# Shaping a minibinder against PhoP

Our starting design was a 71-residue minibinder that laid its second and third helices against the alkaline phosphatase synthesis transcriptional regulatory protein PhoP, from Nocardioidaceae. Every structure and effect on binding here came from computational prediction, with no laboratory test behind it.

Target: MPISLHLGTKMSVAISCNPLPRALYLPNVGSMIEVQEIKLDPETRRAWRNDEELTLSRKEFDLVHALIKRAGDVVSRDELMRDVWNATFYTSSKTIDVHLGWVRRKLGDDPRKPHLITTLRGKGLRFEKA

Starting design: PSPEVEQAFDRFKKDMSKAKNKEEGRKAVNKYISAVYDLTKKYGGAAMELYSKRMSQAYDIIDAFFKEYPQ

Structure prediction before any mutation:
Amino acid sequence: MPISLHLGTKMSVAISCNPLPRALYLPNVGSMIEVQEIKLDPETRRAWRNDEELTLSRKEFDLVHALIKRAGDVVSRDELMRDVWNATFYTSSKTIDVHLGWVRRKLGDDPRKPHLITTLRGKGLRFEKA
Amino acid sequence: PSPEVEQAFDRFKKDMSKAKNKEEGRKAVNKYISAVYDLTKKYGGAAMELYSKRMSQAYDIIDAFFKEYPQ
Repeated sequence: MPISLHLGTKMSVAISCNPLPRALYLPNVGSMIEVQEIKLDPETRRAWRNDEELTLSRKEFDLVHALIKRAGDVVSRDELMRDVWNATFYTSSKTIDVHLGWVRRKLGDDPRKPHLITTLRGKGLRFEKA
Repeated sequence: PSPEVEQAFDRFKKDMSKAKNKEEGRKAVNKYISAVYDLTKKYGGAAMELYSKRMSQAYDIIDAFFKEYPQ
């Protein structure tokens, strides 16, 4: 038990300082991202639902990736336009809604009562952890 | 739904070839995105693969156009 035992908060923090097992490693580069029934591999640009591979277009993959890598967080429409559509195109953010509709269908996410991607009006989109 | 998706894409290509400045390019792009949005609402998921394919091709055209008109 090295120096971490001498820091009272470190004992708690040391136990919780293994914040993610490698199997639950969401921000780690080169690892699979898995949230609910969806798996993404950013390195190969492949995606699965319940172990069945999905065919996603380049922008559809980038949209899912931008959301799932921050699962539980709200990603604003401005962030999505910048990160997925490279804001230099100066296109309408309606393109987000078009691609979200296609993505939801391919992921099996009911647009009327989604369990994967939530729209928070005026704020952005969130990939739900559960 | 395929003929309407193809018509929207053909119109977009024509509008982009006629555009002479950044503003005209933006109008053509936004008009195309709005048309795809309306068709997707009208037909739901029918021809979704064609929508996705044509949108990907549109992004190539958009990229090339705005390289010529950076301002």

From binder helix 2, I33 and Y37 rested on the target stretch from K94 to V98. Binder V36, M48, Y51 and M55 gathered around target W102. On helix 3, S52 hydrogen-bonded to target E60, and Y59 to target W85 and T95.

## 1. D63→I

We began with D63→I in helix 3, which left predicted affinity about the same. The aspartate had no steady target contact, and isoleucine only grazed target F89. The starting design remained the parent, the best design so far and the base for the next mutation.

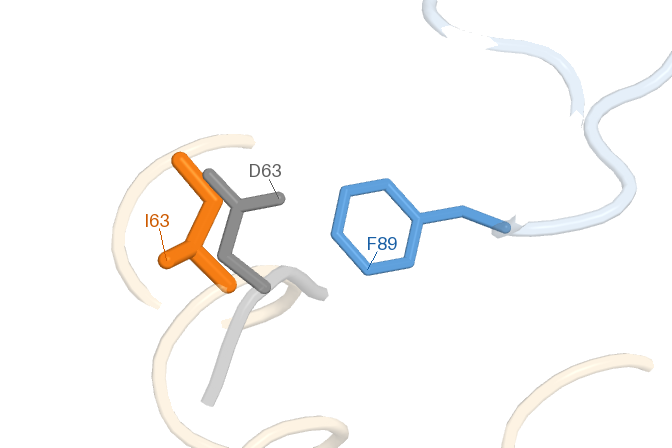
D63→I beside target F89, with the old side chain gray, the new one orange and the target blue. Each close-up shows one of several predicted models, with close polar atoms joined by dashes; the text goes by what most predictions agree on, which may be fewer bonds.

## 2. M55→R

M55→R was expected to reduce affinity sharply and was dropped. The helix 3 methionine had lain against target W102, but the variant could not be placed reliably. A charge was probably hard to accommodate in that nonpolar cluster.

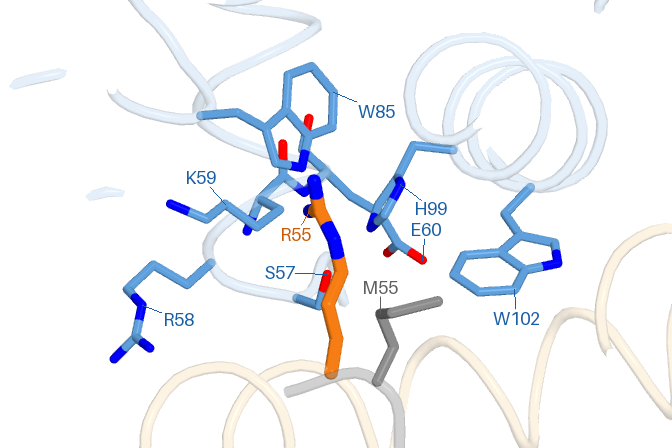
M55→R laid onto the earlier design's pose, near target K59, E60, H99 and W102.

## 3. D63→L

With D63→L, the design matched the parent in silico. Leucine settled against target F89, which aspartate had not engaged, and binder N30 met target S92. The added contacts brought no clear benefit, so the parent stayed.

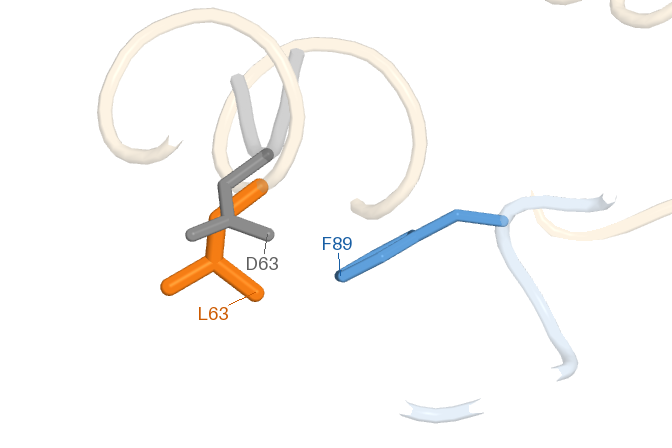
D63→L beside target F89.

## 4. S52→R

S52→R, in helix 3, was predicted to strengthen binding greatly. Serine had offered a hydrogen bond to target E60. Arginine made a salt bridge there, hydrogen-bonded to the backbone of target T55 and leaned on target W102. Elsewhere, binder E49 paired with target K106, and binder N30 met target T91.

Arginine's long stem and charged tip seemed to suit a site where a ring and an acid lay together, despite the like charge of target K106 nearby. This variant became the parent.

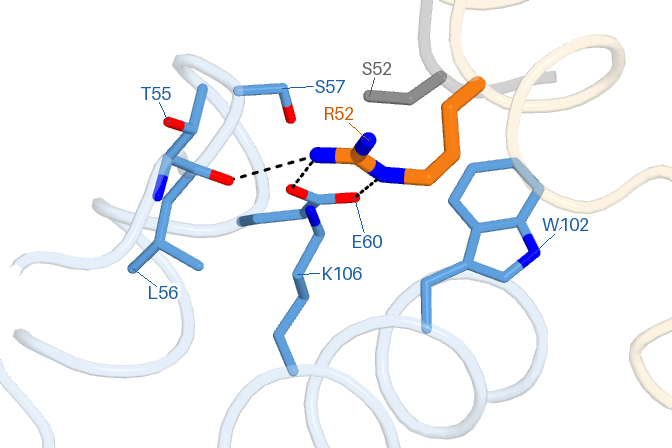
S52→R among target T55, E60, W102 and K106.

## 5. R26→Q

In helix 2, R26→Q made little difference to expected affinity and was not kept. Arginine had rested on target F89 and Y90, whereas glutamine hydrogen-bonded to the backbone of target T88. Binder Y59 gained a hydrogen bond to target H99 while binder N30 lost one to target S92, perhaps an even trade.

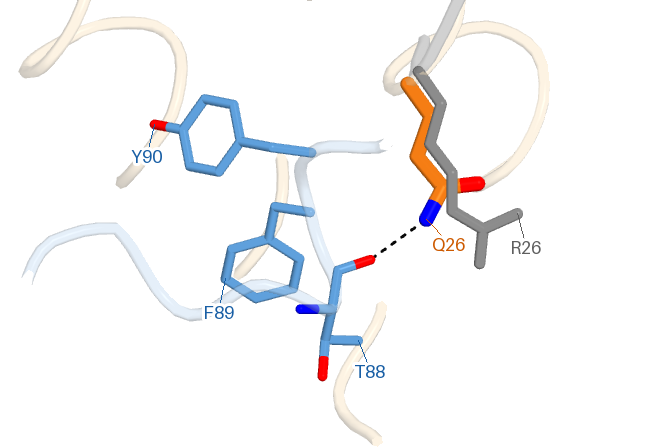
R26→Q near target T88, F89 and Y90.

## 6. E49→L

The E49→L variant was predicted to bind far more weakly. The helix 3 glutamate had formed a salt bridge with target K106, and leucine found no steady partner. That acid may also have eased repulsion between the lysine and binder R52. Glutamate stayed.

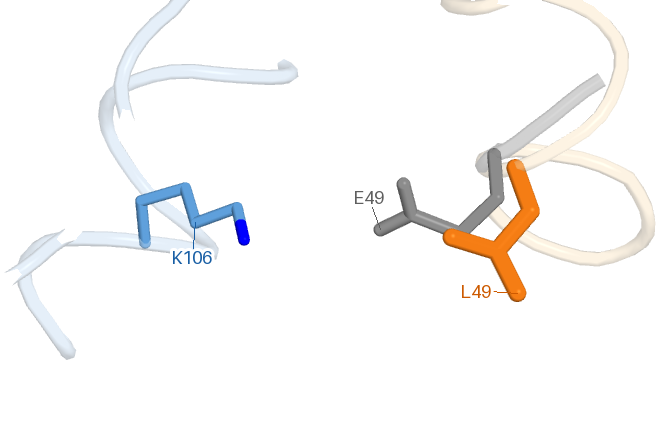
E49→L beside target K106.

## 7. Y59→D

Y59→D, further along helix 3, was expected to enhance affinity. Aspartate gave up tyrosine's hydrogen bonds to target W85 and T95, stayed against target K59 and hydrogen-bonded to target H99. Binder D63 also gained a salt bridge to that lysine. A small acid plausibly suited this basic patch better than a bulky ring, and the mutation was carried forward.

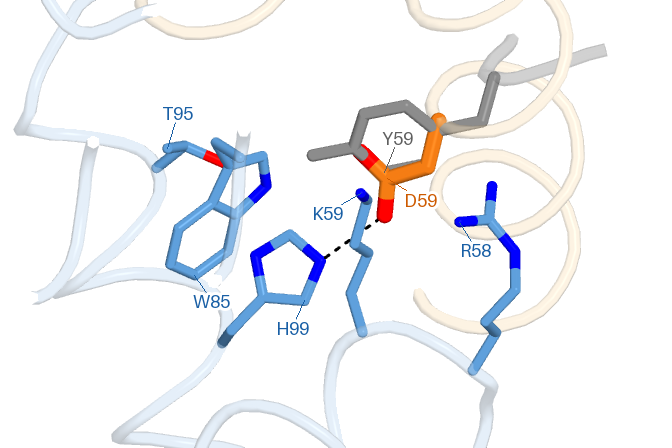
Y59→D among target K59, W85, T95 and H99.

## 8. Y37→H

Predicted binding held roughly level with Y37→H in helix 2. Histidine kept tyrosine's contacts with target K94 and V98 but not D97, suggesting that a smaller ring could do the job. The parent was unchanged.

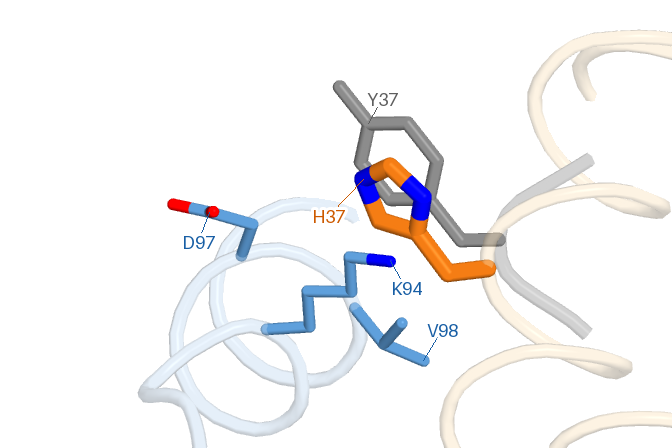
Y37→H against target K94, D97 and V98.

## 9. N30→D

N30→D performed like the parent in silico and was set aside. The helix 2 asparagine had hydrogen-bonded to the backbone of target S92, and aspartate bonded to target T91 instead. One link to this loop apparently served as well as another.

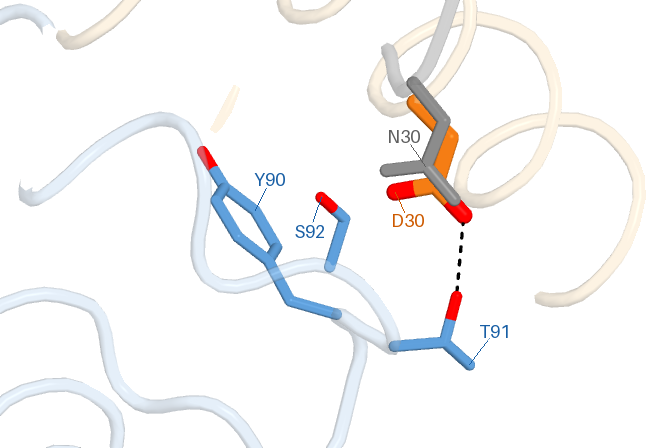
N30→D near target Y90, T91 and S92.

## 10. S56→D

S56→D was predicted to weaken binding severely. The helix 3 serine had only brushed target S57. Aspartate hydrogen-bonded to it, but binder R52 lost its bond to the backbone of target T55. The new acid may have drawn that arginine out of position, and serine was retained.

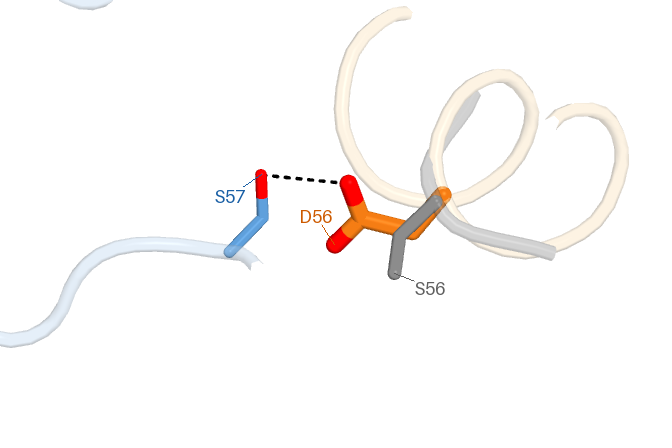
S56→D beside target S57.

## 11. D59→Q

At this step, D59→Q underperformed in silico. Glutamine still lay against target K59, but the hydrogen bond to target H99 disappeared, as did the salt bridge from binder D63 to the lysine. Polarity alone seemed a poor substitute for a short, charged side chain, so aspartate stayed.

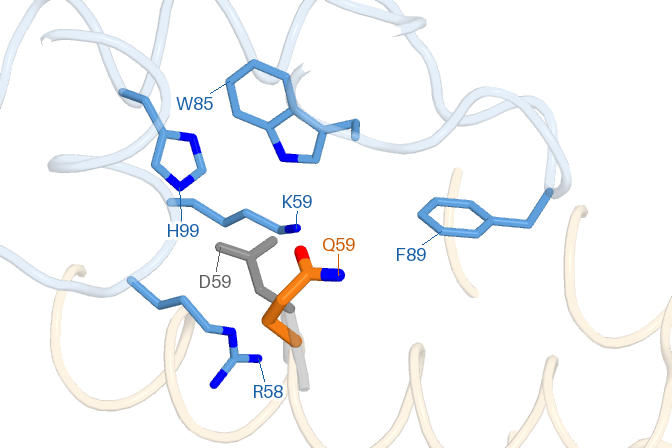
D59→Q near target R58, K59 and H99.

## 12. R52→F

R52→F was expected to reduce affinity greatly and was discarded. Phenylalanine contacted target S57, E60 and K106, but lacked arginine's salt bridge, backbone hydrogen bond and contact with target W102. Bulk apparently could not replace that chemistry.

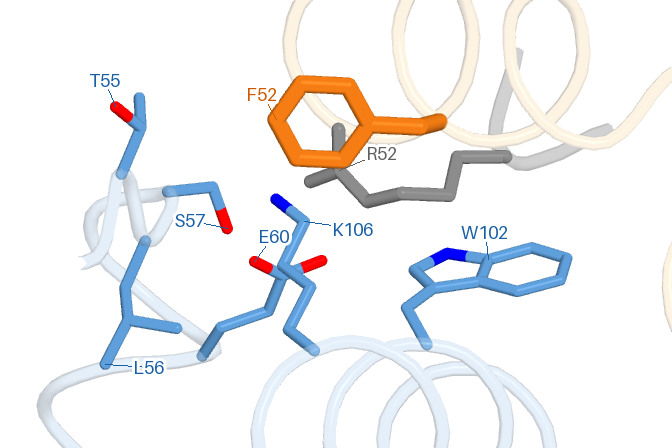
R52→F among target T55, S57, E60, W102 and K106.

## 13. D60→W

With D60→W in helix 3, the design was predicted to bind more weakly. Aspartate had formed a salt bridge with target R58, which tryptophan scarcely reached. The lost charge pair was the likely cost, and the parent stood.

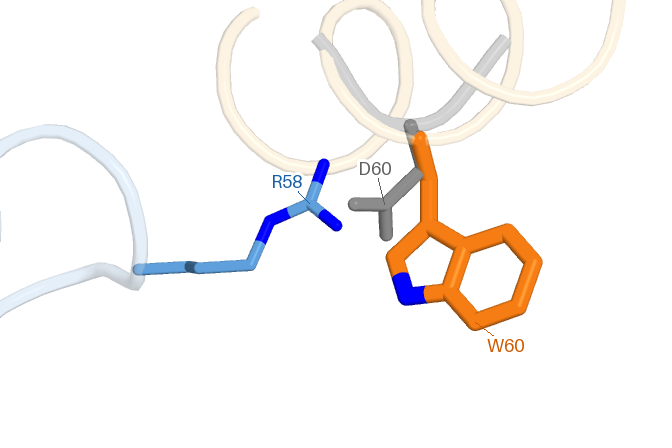
D60→W beside target R58.

## 14. F66→L

F66→L, late in helix 3, outperformed the parent in silico. Phenylalanine had made no steady target contact, whereas leucine nestled against target F89. Binder V29 also reached that ring, binder R26 hydrogen-bonded to its backbone, and binder S34 bonded to target K94.

In exchange, binder D59 lost its hydrogen bond to target H99, and binder D63 its bridge to target K59. The smaller side chain may have let both helices close around the target loop. This variant became the parent.

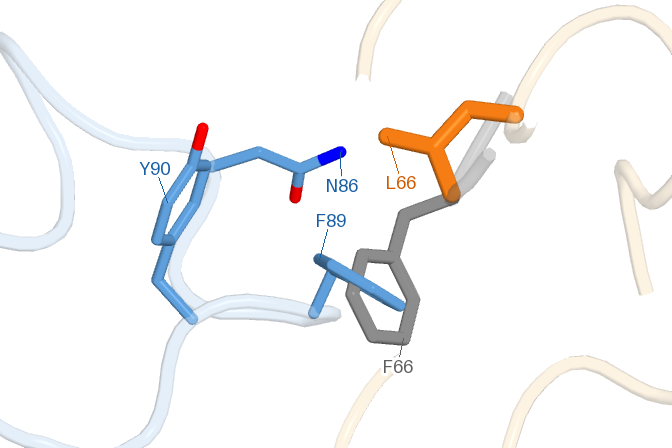
F66→L near target N86, F89 and Y90.

## 15. R26→I

R26→I was predicted to weaken binding and was not kept. Arginine had hydrogen-bonded to the backbone of target T88 and F89, while isoleucine simply rested on target Y90. Binder V29 and I62 let go of target F89, although the two polar links lost in step 14 returned. Since glutamine had been tolerated on an earlier parent, a long polar side chain seemed to matter here.

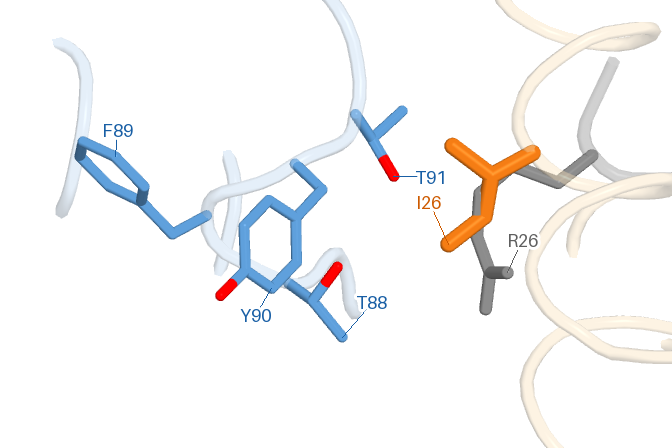
R26→I near target T88, F89 and Y90.

## 16. S34→D

Expected affinity hardly moved with S34→D in helix 2. A hydrogen bond to target K94 became a salt bridge, whose benefit was perhaps offset by the cost of stripping water from the charges. Serine stayed.

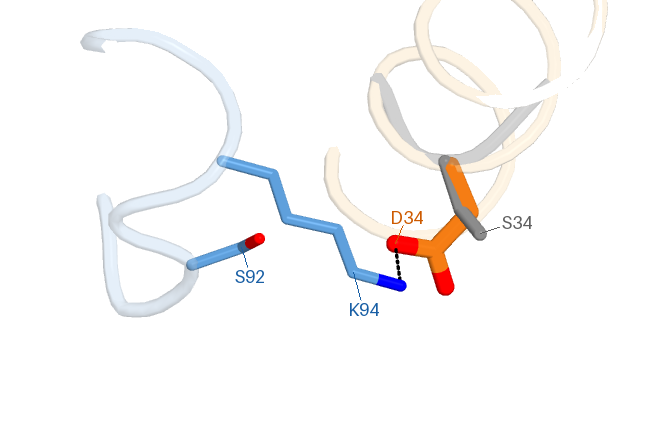
S34→D near target S92 and K94.

## 17. N30→K

The N30→K variant was predicted to bind about as tightly as the parent, which was retained. Asparagine had hydrogen-bonded to target T91, while lysine merely skimmed target T91 and S92. Hydrogen bonds from binder R26 to target F89 and binder S34 to target K94 also vanished, suggesting that none of these links was decisive.

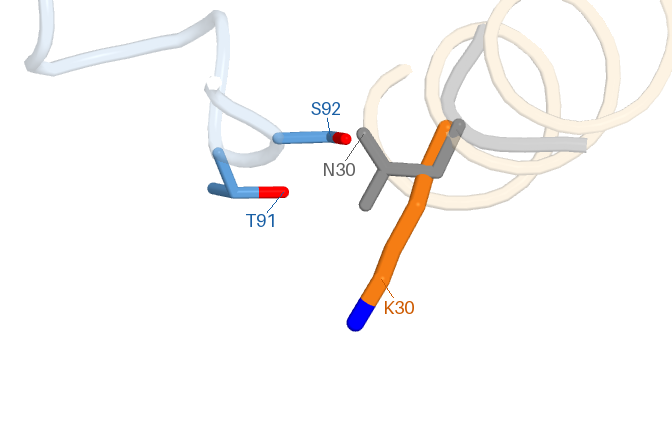
N30→K beside target T91 and S92.

## 18. Y37→D

Y37→D underperformed in silico and was dropped. Like histidine, aspartate kept contact with target K94 and V98, but binder V36 lost target V98 and binder S34 lost its bond to target K94. Gains elsewhere, including binder L66 against target N86, did not compensate. Removing the ring and placing an acid near target D97 may both have hurt.

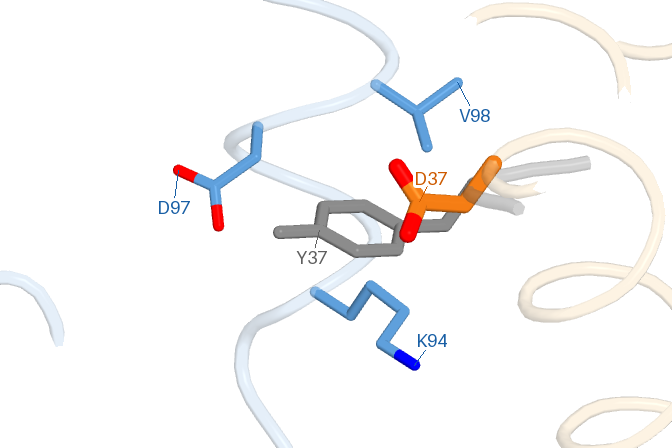
Y37→D against target K94, D97 and V98.

## The final design and what PhoP favored

The best design came from step 14. It carried S52→R + Y59→D + F66→L and was predicted to bind far more tightly than the start, with a confidently modelled interface.

Final design: PSPEVEQAFDRFKKDMSKAKNKEEGRKAVNKYISAVYDLTKKYGGAAMELYRKRMSQADDIIDAFLKEYPQ

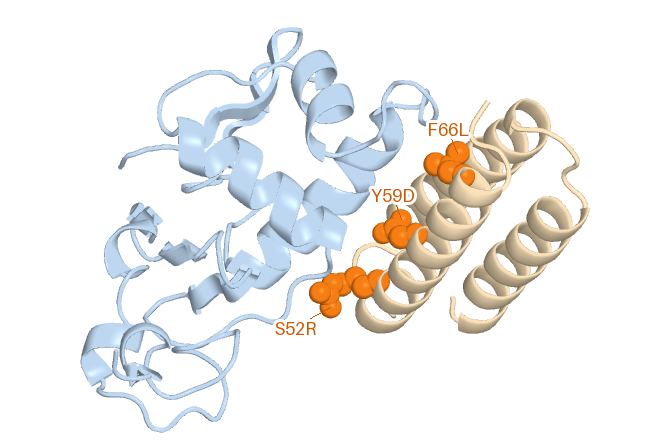
The whole final complex, with the target pale blue, the binder pale orange and side chains that differ from the start as orange spheres.

So what did this target want? The predictions favored nonpolar cover for two of its aromatic residues: binder V36, M48, Y51 and M55 around target W102, and binder V29, I62, F65 and L66 around target F89. On helix 2, they preferred a ring at position 37 and a long polar side chain at 26.

On helix 3, they favored matched charges: arginine at 52 for target E60, and acids at 49, 59 and 60 for target K106, K59 and R58, respectively. Binder positions 30, 34 and 63 tolerated the mutations tried without a clear gain.

The changes to avoid, by these predictions, were arginine at binder position 55, aspartate at 37 or 56, a neutral replacement for the acid at 59, and hydrophobic side chains in place of the charged ones at 26, 49, 52 and 60.